Researcher: The target is a bacterial MmcQ/YjbR family DNA-binding protein.

Target sequence: MSLLTLEEIKATCLAKAGSSAGYPFGEGTLVFKVLDRMFALISEDENPLRLNLKCDPEDAQALRAQYPAIIPGYHMNKRHWNSLLLDGSLPEKLVHELIDHSYQLVVAKMSQAQQRKLRAVDRGS

Starting minibinder: MKSIREQILDAFDEFYDELLRAGTPEAVRLAERLDDIFEELAQGRPMTPELLEELREIAREAR

Predicted starting complex, target first:
């Protein structure tokens, strides 16, 4: 398994339709949003990198039981958020799948008008 | 001495843990109010002493 880099995570998150990134909580934590809602946060100054992702509560508990590097979401609602410690122990494919899942969960809660806006942006890229 | 930013972030961590331990339907709803505030911060809401008091009041409602 390869060690994912900060730049790979940033590229993956920013490739998603309607995504943006910023530092609303200050230096050191990069927040990715789809439109105005958070779907990923990464603690850039930590080693290993810590990536917070939204997850269904039952899936979150199952992941934590299976992977020592998946823990309850730091500073966030631990019912809905996991922290992934990117220490090389997590399969790269799993990390990409969990990023996509977090994005899709956030989009699924949006209005139909917002979802149509995201589909239009994606097609016009 | 902790900054207001640090106090607010610590309060989120503390209050989420308290609400999770309570586990009641009301505690789940109060945690969702914290989630909404967290999203507001991500959208640019300033971190003020008034926000910290709002968080403390939410935590008191669960007790």
């Amino acid at each position: 398994m390869s060690l994912l880099t900060l730049e790979e995570i940033k590229a993956t998150c920013l490739a998603k339709a309607g995504s943006s990134a910023g530092y609303p909580f200050g230096e050191g934590t990069l927040v990715f949003k789809v439109l105005d809602r958070m779907f990923a946060l990464i603690s850039e100054d930590e080693n290993p990198l810590r990536l917070n992702l939204k997850c269904d509560p039952e899936d979150a508990q199952a992941l934590r039981a299976q992977y020592p590097a998946i823990i309850p979401g730091y500073h966030m609602n631990k019912r809905h958020w996991n922290s992934l410690l990117l220490d090389g122990s997590l399969p790269e494919k799993l990390v990409h799948e969990l990023i996509d899942h977090s994005y899709q969960l956030v989009v699924a809660k949006m209005s139909q008008a917002q979802q149509r806006k995201l589909r239009a942006v994606d097609r016009g890229s | 001495m902790k900054s207001i930013r640090e106090q607010i972030l610590d309060a989120f961590d503390e209050f989420y843990d308290e609400l999770l331990r309570a586990g009641t339907p009301e505690a789940v709803r109060l945690a969702e109010r914290l989630d909404d505030i967290f999203e507001e911060l991500a959208q640019g809401r300033p971190m003020t002493p008034e926000l910290l008091e709002e968080l403390r009041e939410i935590a008191r409602e669960a007790r």

Modeller: Every structure and binding effect here is computed, not measured.

Researcher: What does D13E+F38L+E39D do to the binder?

Modeller: It is predicted to impair binding. In the parent, D13 pairs with the target's K78, F38 lies against target F25, M38 and M76, and E39 hydrogen-bonds to the backbone of target M38. The variant cannot be placed reliably. Smaller side chains at 38 and 39 may fall short, but no substitution is isolated.

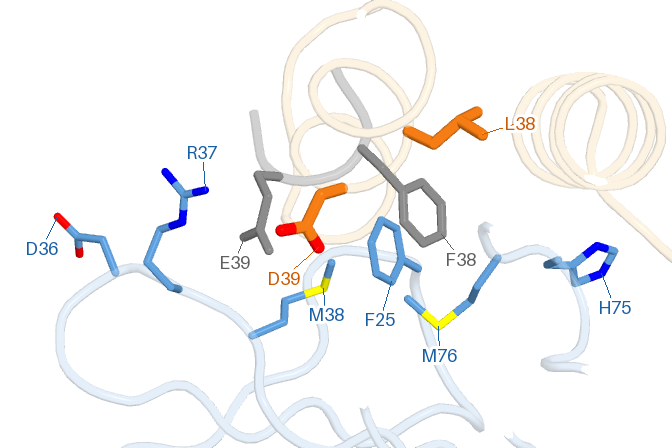
E39D and F38L on the parent's pose near target F25, R37 and M38, with old side chains gray, new ones orange and target residues blue. Only one of the repeated predictions is pictured each time, with dashes for its possible hydrogen bonds; a bond that most other predictions lack is treated as absent in the text.

Researcher: And Q43R, in the second helix?

Modeller: That is predicted to be harmless, with no gain, so the parent stays. Arginine still touches target D36 but loses glutamine's hydrogen bond to its backbone and brings positive charge near target R37. Binder A42 also loses contact with target F25.

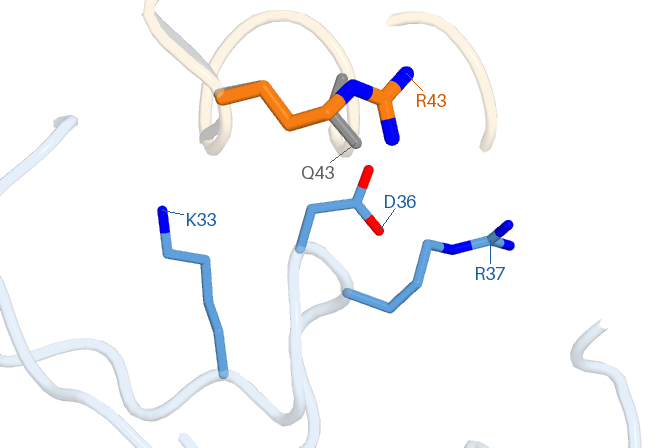
Q43R beside target K33, D36 and R37.

Researcher: What about D13E+V28Y+Q43R?

Modeller: This variant is predicted to improve binding and becomes the parent. The longer E13, in the first helix, keeps the salt bridge to target K78, reaches Y74 and hydrogen-bonds to the H75 backbone. Binder Y28 meets target R79, where valine had no steady contact. Since Q43R alone was neutral, the gain probably comes from D13E, V28Y or both.

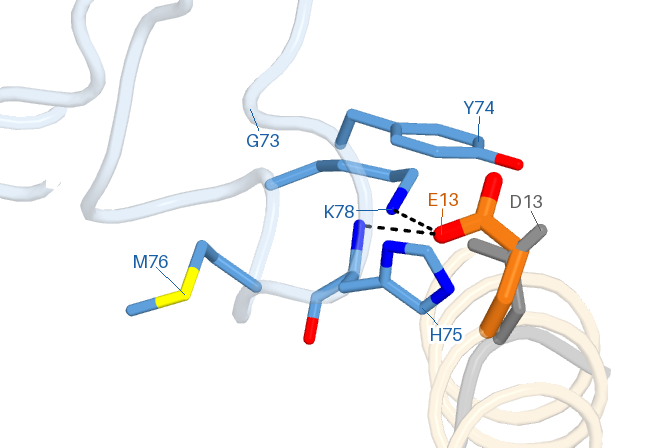
D13E with target Y74, H75 and K78.

Researcher: How does L41F fare?

Modeller: It is computed to be unfavorable. Both side chains rest against target F25 from the second helix, so the contacts don't explain it. The rigid ring may simply fit less well.

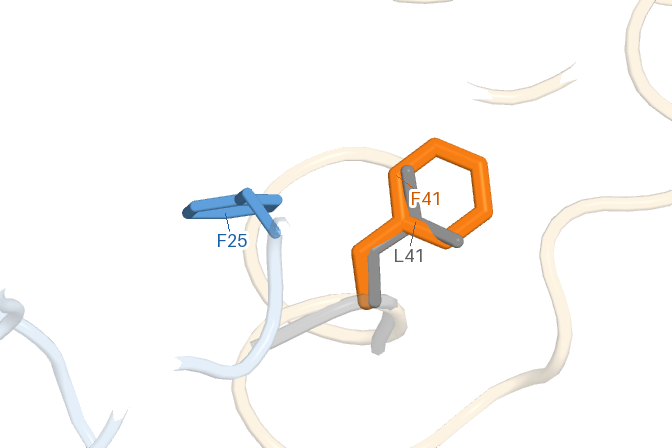
L41F next to target F25.

Researcher: What happens with M1G+Y28H?

Modeller: The pair is predicted to be helpful, and both are carried forward. Binder H28 stays against target R79 and adds a hydrogen bond to it. Position 1 has no steady target contact either way, which makes histidine the likelier cause, though that is an inference.

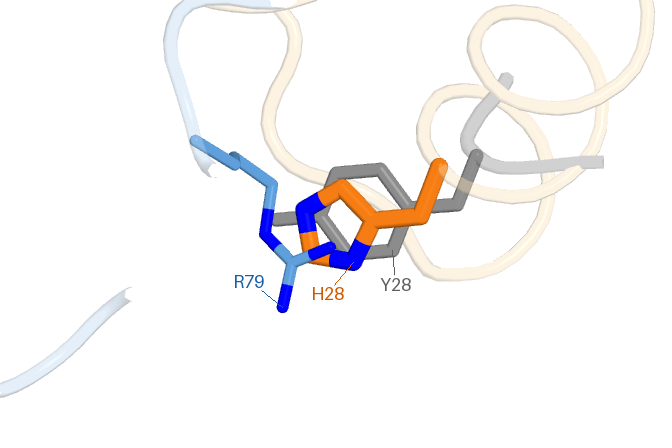
Y28H next to target R79.

Researcher: And L9M, in the first helix?

Modeller: L9M is predicted to improve binding and joins the parent. Leucine only grazes target H75, whereas methionine settles against it. Its longer, flexible chain probably reaches the ring more easily.

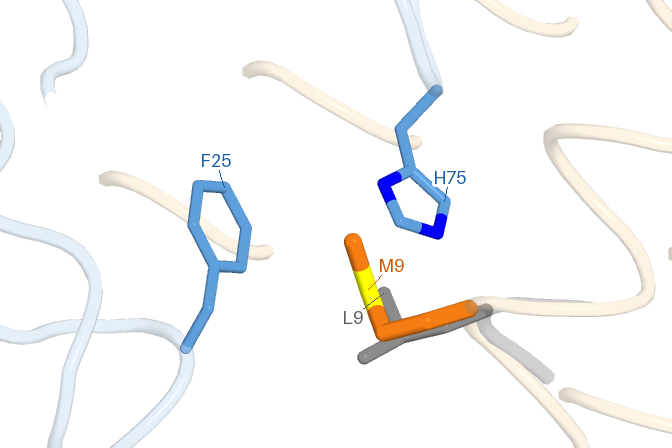
L9M with target F25 and H75.

Researcher: What comes of E13I+H28L?

Modeller: It is predicted to impair binding severely. Binder I13 still touches target Y74 and H75, and L28 still touches R79. But isoleucine can form neither the K78 salt bridge nor the hydrogen bond to the H75 backbone. That suggests nonpolar contact is insufficient here, though H28L may share the cost.

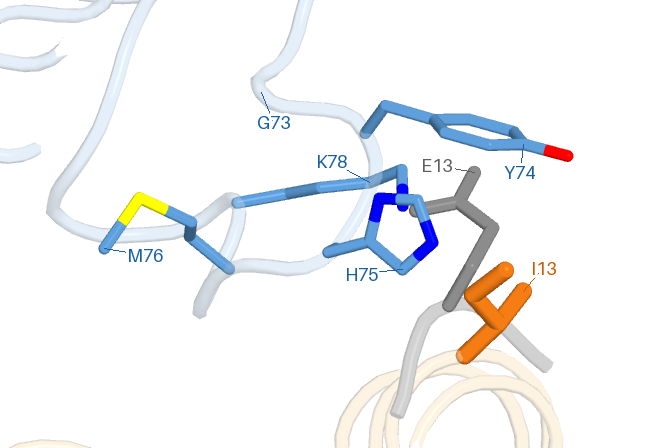
E13I with target Y74, H75 and K78.

Researcher: How about L20D+F38M+M47F?

Modeller: The combination is computed to be favorable and becomes the parent. D20 contacts target K78 as leucine did, now with a complementary charge, although no salt bridge appears. The binder's M38 keeps target F25 and M38 but gives up M76. F47, in a binder loop, puts a ring against target F25 in place of methionine. Their individual contributions are unresolved.

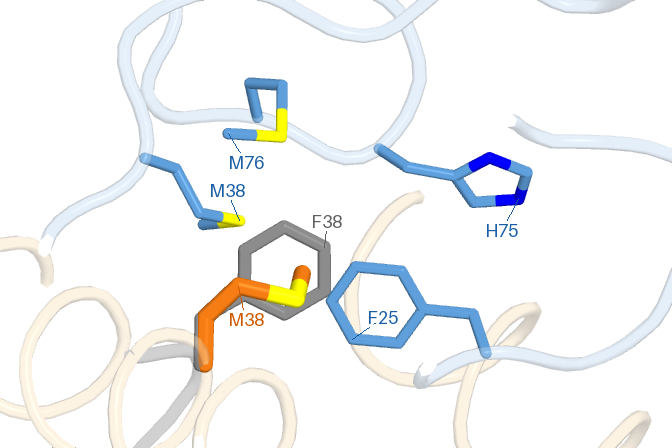
F38M among target F25, M38, H75 and M76.

Researcher: What does F12A+D20G+D35E do?

Modeller: This one is predicted to be harmful. Binder position 12 loses its slight contact with target H75, and position 20 leaves K78. E35 keeps the hydrogen bond to target N77 and adds one to W81, while other contacts shift. Removing a bulky side chain and putting glycine in a helix could also destabilize the binder.

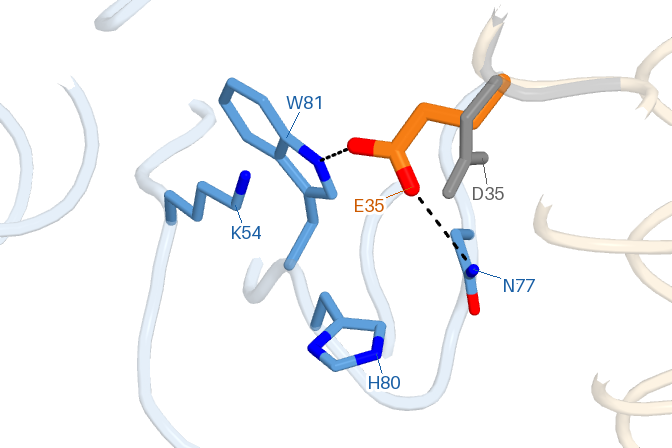
D35E near target N77, H80 and W81.

Researcher: And E39K alone?

Modeller: It is computed to be strongly unfavorable. The binder's E39 lies against target R37 and M38 and accepts a hydrogen bond from the M38 backbone. Lysine loses all that and pairs with target D36 in a different binding pose. It cannot accept that hydrogen bond, and R37 would probably repel it.

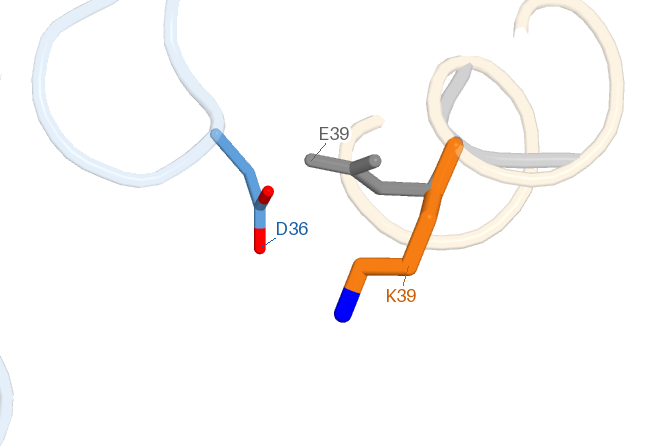
E39K and target D36, with the parent laid onto the variant's pose.

Researcher: What about E13I+Y16I+E39Y?

Modeller: Binding is predicted to be badly impaired, and the variant has no dependable placement. It removes the glutamates that hydrogen-bond to the target backbone, along with the Y16 ring that spans target H75, M76 and N77. Any of these losses could matter.

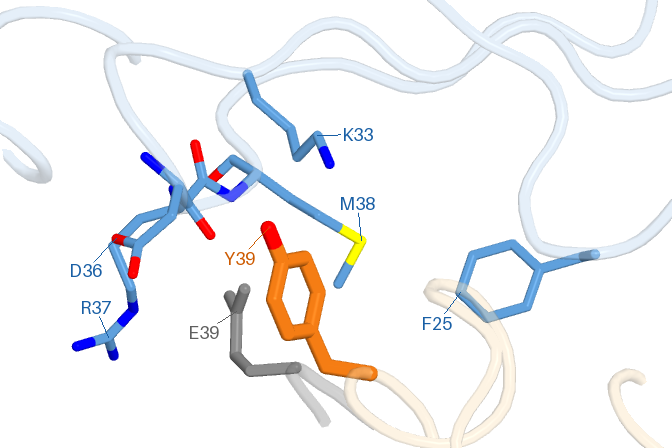
E39Y on the parent's pose near target K33, R37 and M38.

Researcher: How does D20Y+R43K compare?

Modeller: It is predicted to be very harmful, and how it would sit is uncertain. In the parent, D20 touches target K78 and R43 touches target D36. Tyrosine trades charge for bulk, while lysine keeps the positive charge. These contacts don't explain so large a drop.

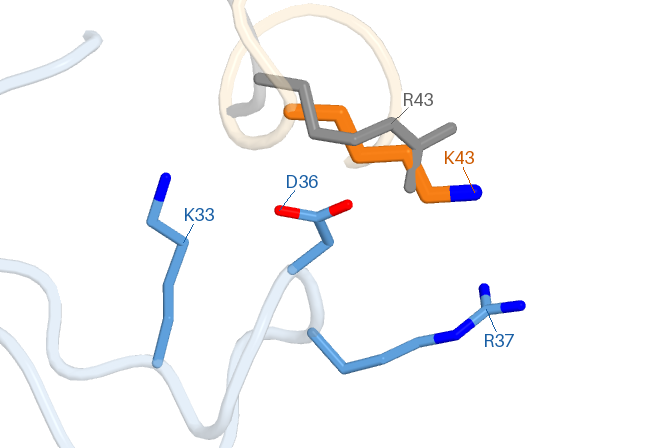
R43K near target K33, D36 and R37.

Researcher: And E13D+E39P?

Modeller: That pair is computed to be highly unfavorable. Binder D13 keeps glutamate's contacts, and D17 gains a salt bridge to target K78. P39, however, has no steady target contact and may distort the second helix, so proline is the likelier cause.

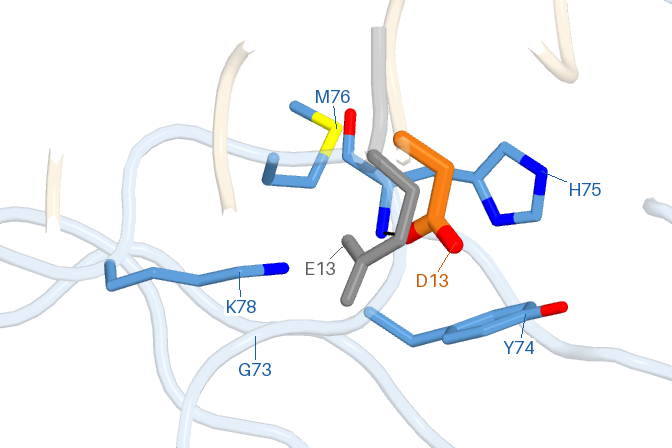
E13D with target Y74, H75 and K78.

Researcher: What happens with E13R+E39M+A42T?

Modeller: It is predicted to impair binding. Binder R13 loses the links to target K78 and the H75 backbone, and M39 retains only target R37. T42 adds contact with target P24 and F25, while binder D17 and R43 gain salt bridges to target K78 and D36. Those additions apparently cannot replace the glutamates.

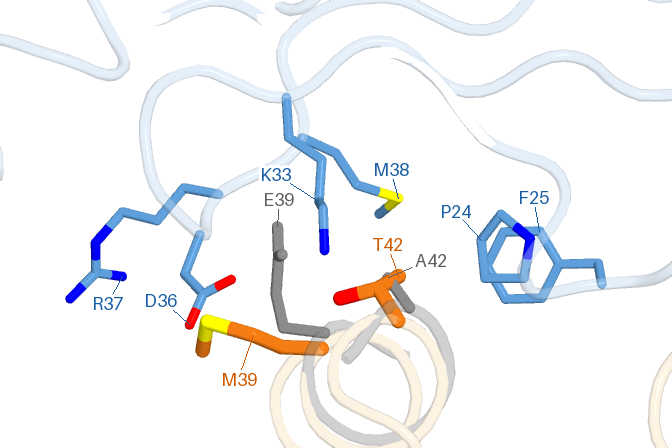
A42T and E39M near target P24, F25, R37 and M38.

Researcher: What does H28Q do?

Modeller: It is predicted to leave binding about the same, so histidine stays. Both rest against target R79, and histidine's earlier hydrogen bond is absent in this parent. Binder M9 gains a backbone hydrogen bond to target H75, without evident benefit.

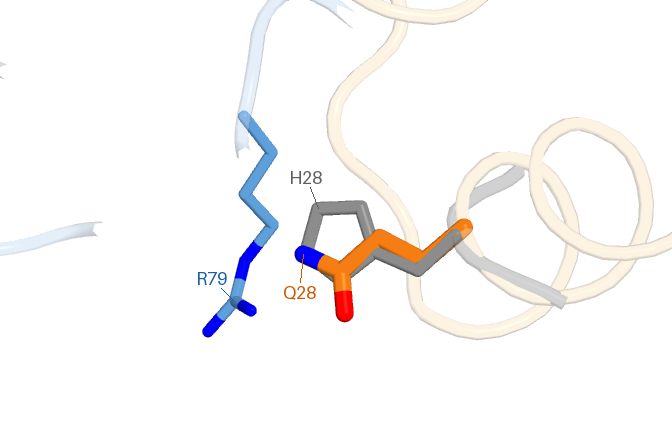
H28Q next to target R79.

Researcher: How about E13Q+D20K+A42S?

Modeller: The variant is predicted to be harmful. Binder Q13 keeps the bond to the target's H75 backbone, but its salt bridge to K78 becomes a neutral hydrogen bond. K20 brings positive charge near target R64 and K78. S42 keeps its backbone bond to target K33 and adds contact with P24. Poorer charge matching is a plausible explanation.

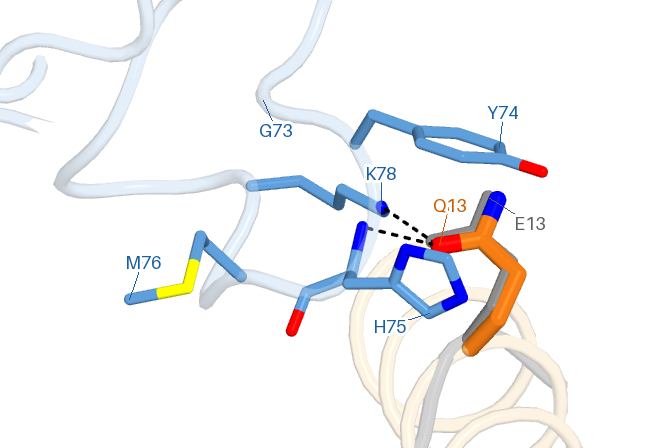
E13Q with target Y74, H75 and K78.

Researcher: And D35E by itself?

Modeller: It is computed to be neutral and is not kept. Binder E35 hydrogen-bonds to target H80 and W81 as well as N77, but binder L41 loses target F25. Extra hydrogen bonds need not bring a gain. This also points to F12A or D20G as the source of the earlier setback.

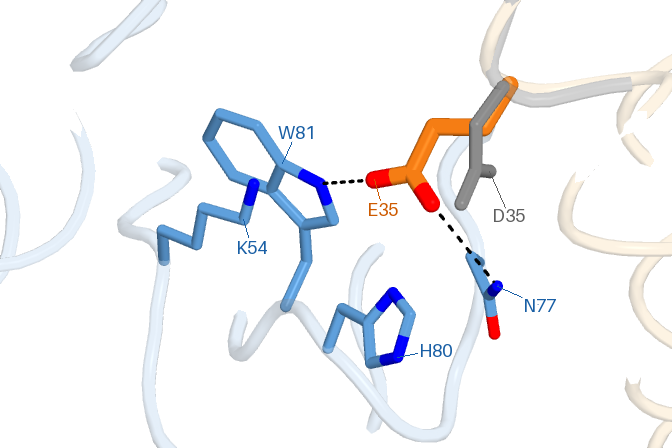
D35E with target N77, H80 and W81.

Researcher: Which design is best overall?

Modeller: The one carrying M1G+L9M+D13E+L20D+V28H+F38M+Q43R+M47F. It is predicted to bind far better than the start, with a confidently modelled interface.

Final sequence: GKSIREQIMDAFEEFYDELDRAGTPEAHRLAERLDDIMEELARGRPFTPELLEELREIAREAR

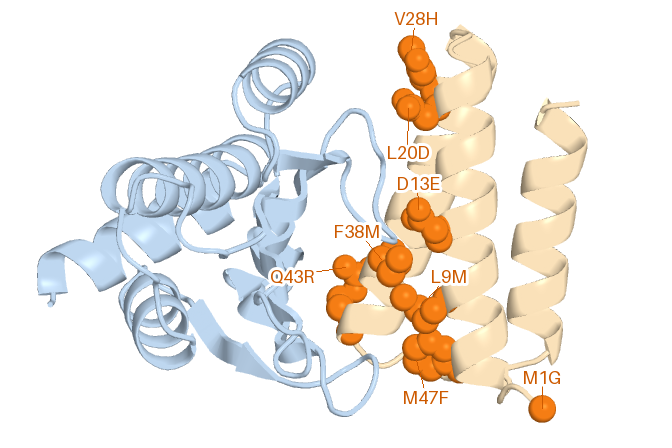
The final complex, with the target pale blue, the binder pale orange and side chains that differ from the start as orange spheres.

Researcher: What does this target want from a binder?

Modeller: The predictions favor acidic residues facing its basic patches: glutamate at binder position 39, by target R37 and the M38 backbone, and at 13, by K78 and the H75 backbone. The evidence is most direct at 39, where charge reversal alone is very costly.

They also favor a largely hydrophobic cover for target F25, from binder M9, M38, L41 and F47, with M9 reaching H75 too. Binder Y16 spans target H75 through N77, and A42 bonds to K33 through its backbone, though neither was changed alone. Histidine or glutamine suits position 28, by target R79, and either acid suits 35, by target N77.

The predictions argue against lysine at 39 and phenylalanine at 41. Less certainly, since these came in combinations, avoid other replacements for E39, a nonacidic residue at 13, and glycine, tyrosine or lysine in place of D20.